Client: The target is a DUF4258 domain-containing protein from an unclassified Nitrospira: MVRCDQESDEGKNPPALSVTDISALARAVLEGSCSLIPTDHFKKRSRERDFSVQDALEVFHTGTVSSAPIWNDKTKSWNYDIAGIDLNGDELTVRVAPSKQGLVLVTAF

The starting design is a 90-residue minibinder: MKLNLKKRVKRAFMFIERYVESGGKGAYSLEENAKLLKEDLRYHLKKYGYKNSDDAIKIIREIFEKEFYDELSPEAQKLAEEFIKKFKLN

Predicted structure:
């Protein structure tokens, strides 16, 4: 007996933003048109690793969206990785999430 | 000279260059960012055993003059000098 589940997908994840949309938000952060909001997790990671909010800004300046959208099941939202160069010239990837205020800094690596 | 300290000084001065390039707009506000960059430098200088502002200023200036002066625009050089002069370890 085969069950049909074909139309049950409507309550699934919201649509992800495009690379272009995320790049525009990162530029808007740099220009001051929207906010950059570090999470407690980002702040904890930055104390444990050698990077800062200022390095995240440099990654927005130098970098590009480097991943497909990443579903975060805890927050029920899409995250995006932006890979670039930090203020010391080292590679850094910053994970961000869109919000109504701008971009949330989730973590970096 | 310790490698980690060089990186933190570089972070501060390269940020000042970005501030100049941006015209001080947006997320590059120097007042808030300079406060955070100075707090980071204080923490690590104390960790490396620096005990007074004069010695801290000396090492920051040495790193700046030897490594980064020529990488900065003239306006950024001026702002970096002011950052150094006003630096307080405590």
């Amino acid at each position: 007996m085969v069950r049909c589940d074909q139309e049950s997908d409507e309550g699934k994840n919201p649509p992800a933003l495009s690379v272009t949309d995320i790049s525009a938000l990162a530029r808007a952060v740099l220009e001051g048109s929207c906010s950059l909001i570090p999470t407690d997790h980002f702040k904890k990671r930055s104390r444990e690793r050698d990077f800062s909010v200022q390095d995240a800004l440099e990654v927005f300046h130098t970098g590009t969206v480097s991943s497909a959208p990443i579903w975060n099941d805890k927050t029920k939202s899409w995250n995006y990785d932006i890979a670039g160069i930090d203020l010391n010239g080292d590679e850094l990837t910053v994970r961000v999430a869109p919000s109504k205020q701008g971009l949330v800094l989730v973590t970096a690596f | 000279m310790k490698l980690n300290l060089k990186k933190r000084v570089k972070r501060a001065f390269m940020f000042i260059e970005r501030y100049v390039e941006s015209g001080g707009k947006g997320a590059y506000s120097l007042e808030e960012n300079a406060k955070l960059l100075k707090e980071d430098l204080r923490y690590h200088l104390k960790k490396y055993g620096y005990k007074n502002s004069d010695d801290a200023i000396k090492i920051i200036r040495e790193i700046f003059e030897k490594e980064f002066y020529d990488e900065l625009s003239p306006e950024a050089q001026k702002l970096a000098e002011e950052f150094i002069k006003k630096f307080k370890l405590n």

What does the site look like?

Consultant: It combines acidic residues with hydrophobic patches. On the binder's first helix, Lys7, Arg8 and Arg11 form salt bridges with target Asp50. Lys7 also pairs with target Asp90, Arg11 with Asp55, and Arg18 with Glu58. Binder Lys10 rests against target Asn88, and Met14 and Phe15 against Leu87. In the following binder loop, Ala27 and Tyr28 meet target Leu30, while Asn33 and Leu37 of the second helix meet target Gln54. Every structure here, and every gain, loss or tie, is computed rather than measured.

Client: What does Ser22Thr do in the binder?

Consultant: It outperforms the starting design in silico and becomes the reference, the design that further mutants are built on and compared with. Neither side chain at this first-helix position holds a lasting contact with the target, so the contacts don't explain the gain.

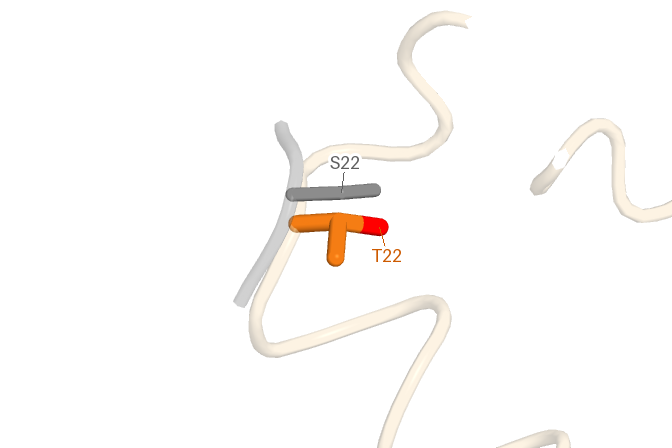
Ser22Thr, with no target residue near enough to draw; close-ups show old side chains in gray, new ones in orange and target residues in blue. Here and below, any dashes link polar atoms that lie close in one sampled model; the text goes by what most predictions agree on, which may be fewer bonds.

Client: And Met14Arg?

Consultant: It is computed to be neutral, so the reference stays. Arginine lies against target Leu87 as methionine does, plausibly using its long aliphatic stem. Other contacts are reshuffled: binder Ala27, for instance, moves its backbone hydrogen bond from target Leu30 to Val29.

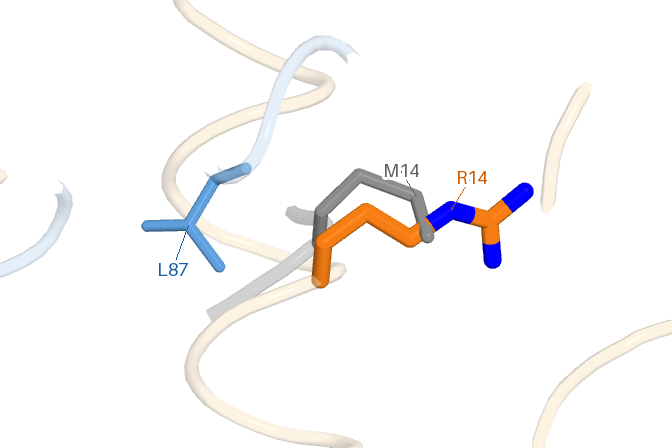
Met14Arg beside target Leu87.

Client: What about Gly26Pro, Ala27Leu, Tyr28Val and Leu36Lys together?

Consultant: That mutant is predicted to bind far more weakly. Binder position 27 gives up its backbone hydrogen bond with target Leu30 and touches the target's Leu36, while position 28 leaves target Leu30 for Val53 and Gln54. Binder Lys7 also loses its salt bridge to target Asp50. A stiff proline and a bulky leucine may reshape the loop, but no substitution is isolated.

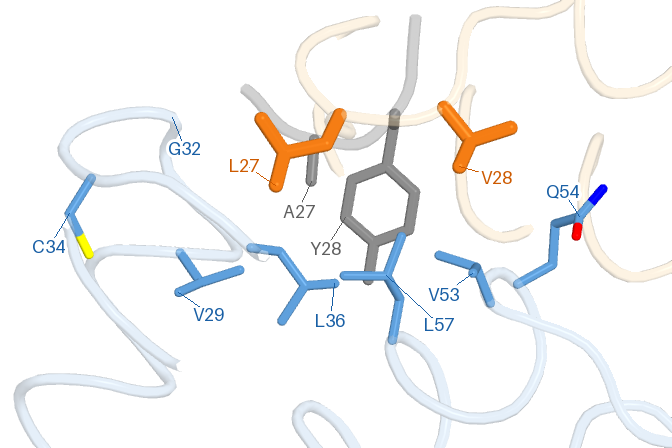
Ala27Leu and Tyr28Val with target Val29, Leu36, Val53, Gln54 and Leu57.

Client: How do Arg18Asn, Tyr28Ile, Asn33Thr and Leu36Thr fare?

Consultant: They underperform badly in silico, and the binder cannot be placed reliably. In the reference, binder Arg18 bonds with target Glu58 and His61, and binder Asn33 with target Gln54. Shorter replacements might miss those partners, and asparagine has no charge to offer a glutamate.

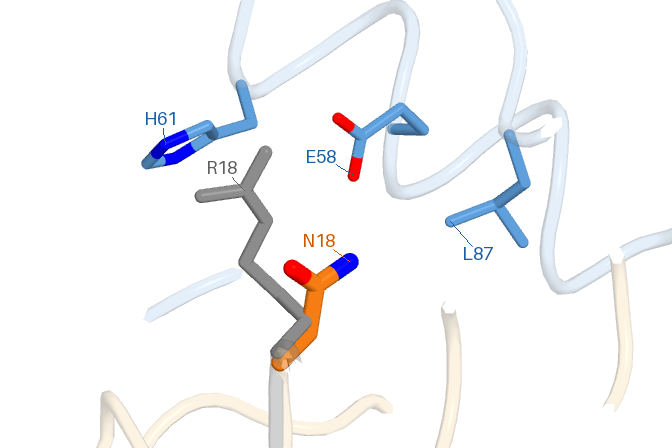
Arg18Asn laid onto the reference pose, with target Glu58, His61 and Leu87.

Client: And Leu36Glu, Lys38Tyr, Ile59Val and Glu81Asp?

Consultant: Predicted binding is essentially unchanged, and the set is not kept. On the binder's second helix, Glu36 gains a hydrogen bond to target Gln54, which leucine only grazes. The other positions have no persistent target contact before or after.

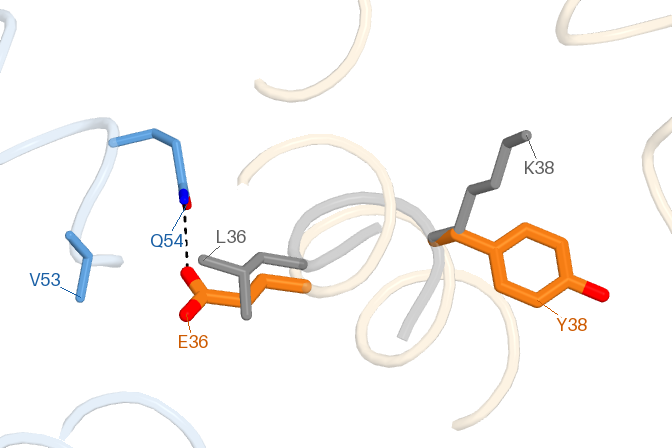
Leu36Glu and Lys38Tyr, with target Val53 and Gln54.

Client: What does Lys38Tyr do alone?

Consultant: It is computed to be unfavorable. Neither residue engages the target, so the effect is presumably indirect; binder Asn33 does lose its packing against target Gln54. Since the previous combination is neutral, something there may offset the tyrosine, possibly the hydrogen bond from binder Glu36.

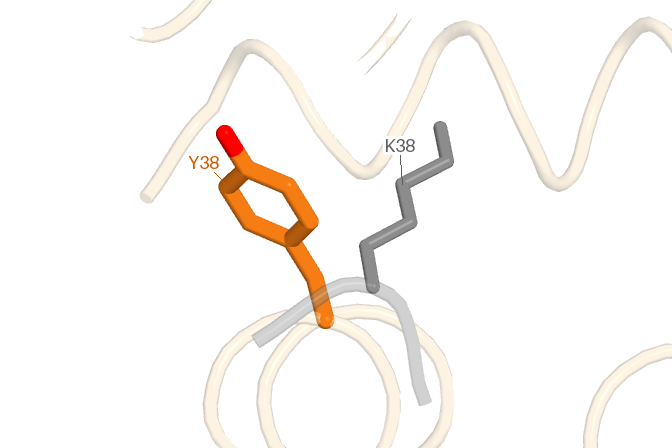
Lys38Tyr, with no target residue close enough to show.

Client: What happens with Lys10Ala?

Consultant: Much weaker binding is predicted, with no dependable arrangement of the complex. Binder Lys10 leans on target Asn88, a modest-looking contact that alanine is probably too short to keep. Losing a positive charge near an acidic surface may also hurt. This single substitution shows that a lysine can matter without forming a salt bridge to the target.

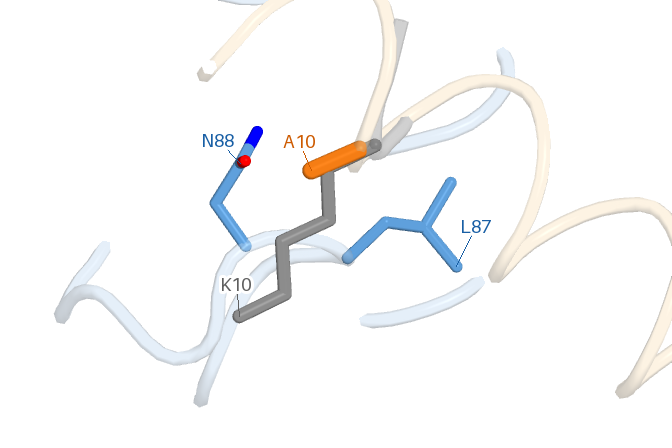
Lys10Ala laid onto the reference pose, near target Leu87 and Asn88.

Client: How about Lys7Tyr, Arg11His, Arg18Lys and Ala27Val?

Consultant: The combination is computed to be strongly unfavorable, and its binding position is uncertain. Binder Lys7 and Arg11 normally pair with the target's cluster of Asp50, Asp55 and Asp90. Tyrosine and a mostly uncharged histidine would be poor partners for those acids, although the changes at binder positions 18 and 27 could contribute too.

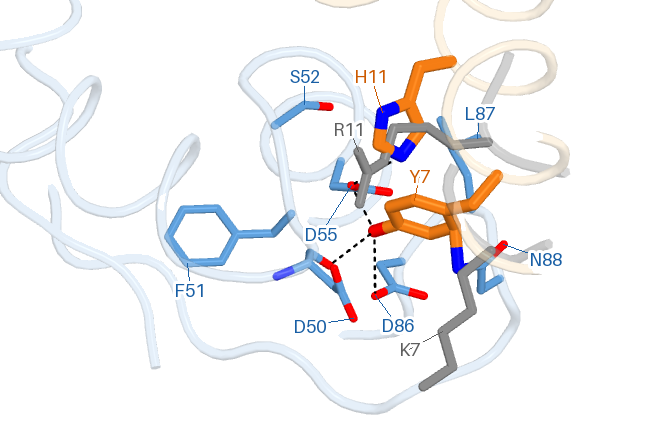
Arg11His and Lys7Tyr with target Asp50, Ser52, Asp55, Leu87 and Asn88.

Client: And Ala27Val by itself?

Consultant: It underperforms in silico by a wide margin. Valine keeps the backbone hydrogen bond to target Leu30, still touches Leu30 and Leu57, and adds Val29, so the contacts alone don't account for the drop. My inference is that a branched side chain fits awkwardly where the two backbones come so close. Touching more of the target need not improve a design.

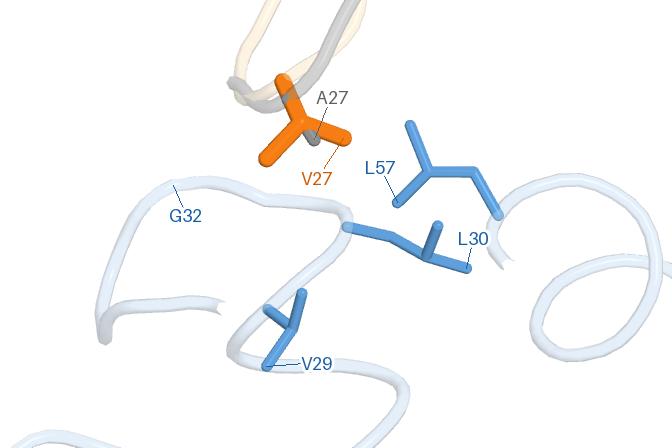
Ala27Val among target Val29, Leu30, Gly32 and Leu57.

Client: What about Met14Arg, Ser29Asn, Leu36Glu and His44Val?

Consultant: This mutant is predicted to bind more tightly and becomes the reference, with all four substitutions joining Ser22Thr. Binder Glu36 hydrogen-bonds to target Gln54, whose amide suits a carboxylate, and binder Arg14 maintains the contact with target Leu87. Binder Asn29 and Val44 have no lasting target partner, though the old histidine brushes target Arg47. The new bond is a tempting explanation, but Leu36Glu also appears in a neutral set and Met14Arg is neutral alone, so the credit stays with the combination.

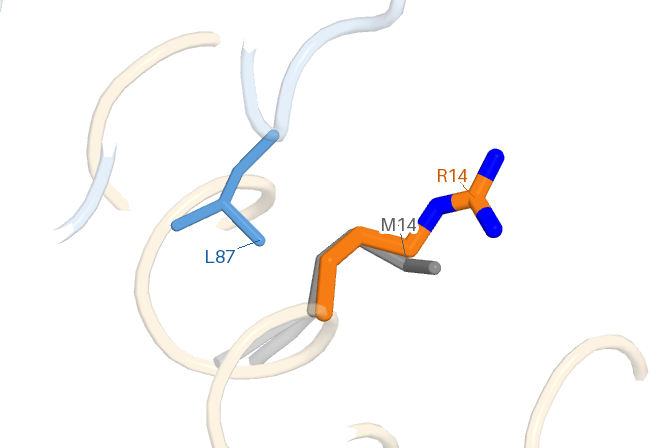
Met14Arg and the neighboring target Leu87.

Client: How do Arg11Val, Gly26Ser, Ala27Ser and Leu37Phe compare with that?

Consultant: They underperform severely in silico, leaving no trustworthy model of the complex. Binder Arg11 bridges target Asp50 and Asp55 while lying along Phe51, Ser52 and Leu87, and valine has neither its charge nor its reach. The loop serines, or a larger residue at binder position 37 beside target Gln54, may add to the loss.

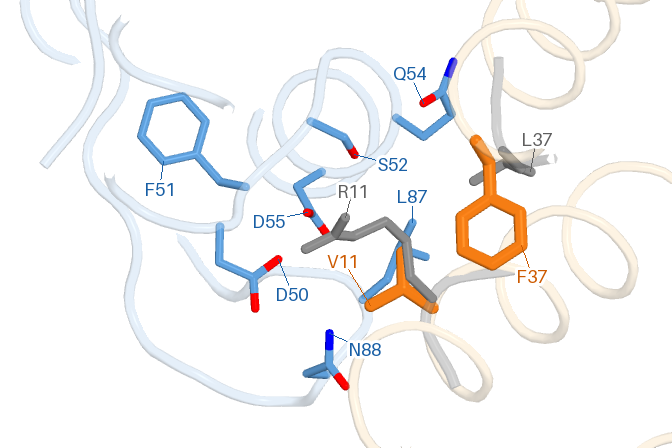
Arg11Val and Leu37Phe laid onto the reference pose, with target Asp50, Ser52, Gln54, Asp55 and Leu87.

Client: And Arg8Lys, Arg14Lys, Phe15Leu and Asp40Tyr?

Consultant: The computed effect is very unfavorable, and the binder's placement is unresolved. Both lysines preserve charge, but leucine may not fill the space that binder Phe15 occupies against target Gln54 and Leu87. Tyrosine could also crowd target Ser52 and Gln54, which binder Asp40 just skims. This mutant cannot separate those possibilities.

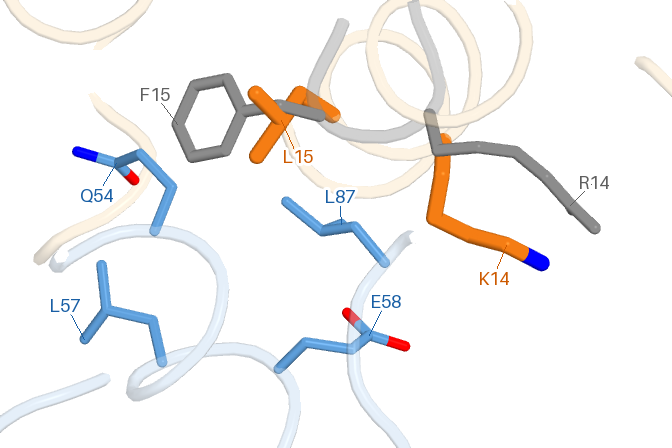
Phe15Leu and Arg14Lys with target Gln54, Leu57, Glu58 and Leu87.

Client: What comes of Arg14Phe, Arg18Gln, Glu36Leu and Glu65Lys?

Consultant: The mutant is predicted to bind much more weakly, and it sits differently on the target. Binder position 14 moves from target Leu87 to Leu30, position 18 from Glu58 and His61 to Leu30 and Glu31, and position 36 from Gln54 to Pro38. Binder position 65 stays out of the interface. Removing both arginines plausibly weakens the attraction that aligns the first helix with the acidic surface.

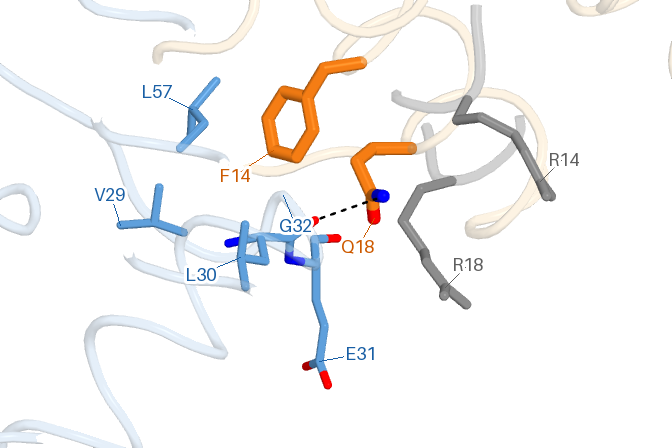
Arg18Gln and Arg14Phe, with the reference binder laid onto the new pose near target Val29, Leu30, Glu31 and Leu57.

Client: How about Lys10Asn, Arg11Tyr, Gly26Tyr and Glu36His?

Consultant: In silico it greatly underperforms, and no reliable bound structure emerges. It replaces the binder side chains that meet target Asn88, Asp50, Asp55 and Gln54, and puts a large ring in place of a loop glycine. Lost charge and length at binder positions 10 and 11 would fit the earlier mutants, but remain an inferred cause.

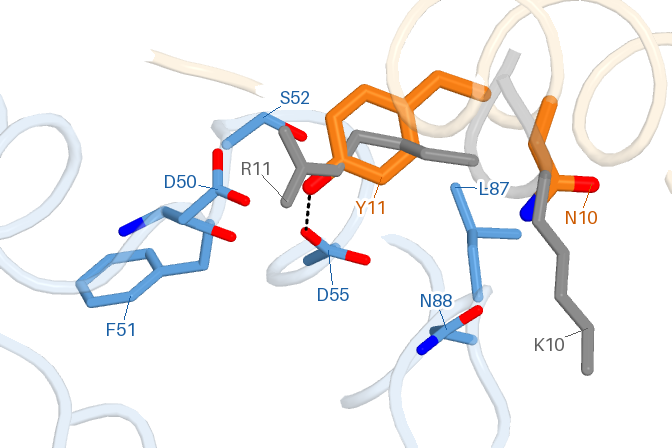
Arg11Tyr and Lys10Asn with target Asp50, Phe51, Asp55, Leu87 and Asn88.

Client: What does Arg8Lys do on its own?

Consultant: It comes out about level in silico, so the reference stands. Lysine keeps the salt bridge with target Asp50, although binder Lys7 loses a backbone hydrogen bond to target Asn88. Either positive side chain seems to serve here, which suggests that the earlier drop involving Arg8Lys depends on the accompanying substitutions.

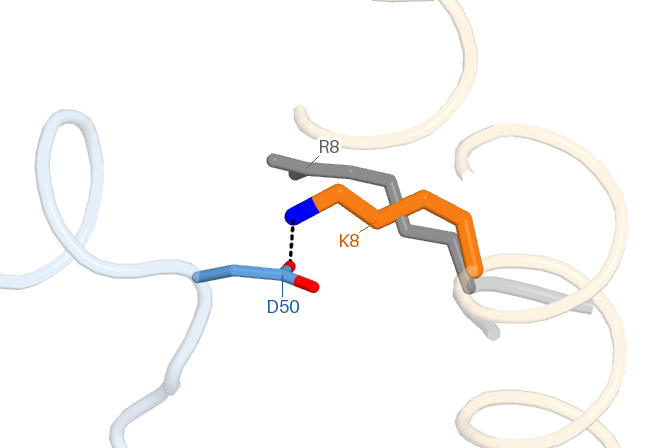
Arg8Lys beside target Asp50.

Client: And Lys7Asn, Arg18Gln, Lys25Ile and Glu36Asp?

Consultant: Together they are computed to be highly unfavorable. Binder Asn7 and Gln18 lose the salt bridges to target Asp50 and Glu58 and keep only glancing contact. Binder Asp36 loses the hydrogen bond to target Gln54, while position 25 remains peripheral. These polar replacements appear too short for their partners, though their individual costs are unknown.

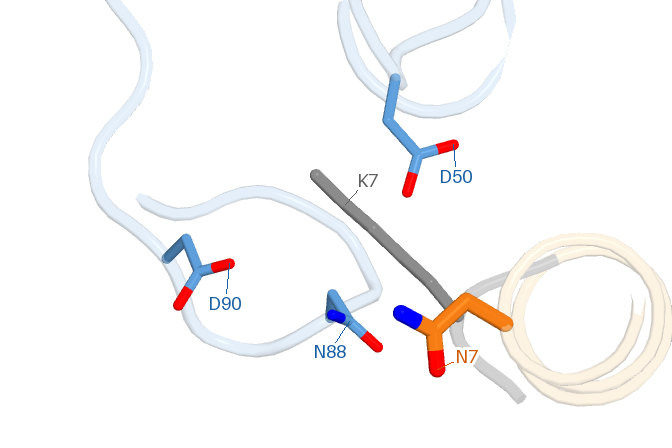
Lys7Asn with target Asp50, Asn88 and Asp90.

Client: Which design is best overall?

Consultant: The one carrying Met14Arg, Ser22Thr, Ser29Asn, Leu36Glu and His44Val. It outperforms the starting design in silico, and its interface is modelled with confidence. Its sequence is: MKLNLKKRVKRAFRFIERYVETGGKGAYNLEENAKELKEDLRYVLKKYGYKNSDDAIKIIREIFEKEFYDELSPEAQKLAEEFIKKFKLN

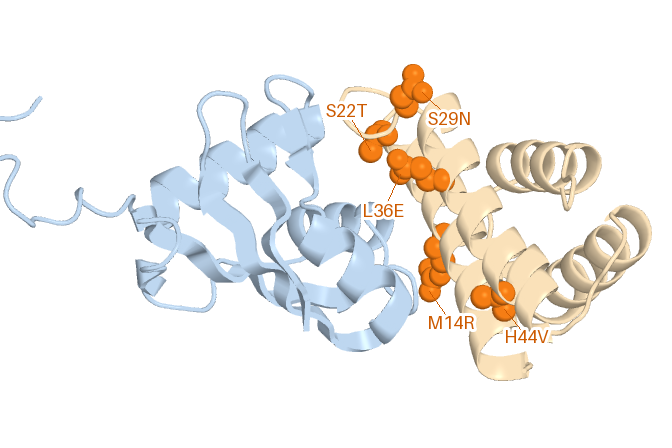
The final complex, with the target in pale blue, the binder in pale orange and side chains that differ from the start as orange spheres.

Client: So what does this target want from a binder?

Consultant: The predictions favor a helix of long, positive side chains: binder Lys7 and Arg11 at the target's Asp50 and Asp55 patch, Lys10 against target Asn88, and Arg18 at target Glu58 and His61. Binder position 8 accepts arginine or lysine. Over target Leu87, they favor methionine or arginine at binder position 14, next to the aromatic Phe15.

In the binder loop, they favor a small Ala27, its backbone bonded to target Leu30, with Tyr28 alongside. Around target Gln54, the preferred binder offers Asn33 and Glu36 for hydrogen bonding and Leu37 for packing.

They disfavor shortening or neutralizing the basic side chains and adding bulk to the loop. That evidence is clearest for Lys10Ala and Ala27Val, and most of the rest comes from grouped substitutions. Binder positions outside the interface deserve attention too, since the predictions prefer threonine to serine at 22 and, taken alone, lysine to tyrosine at 38.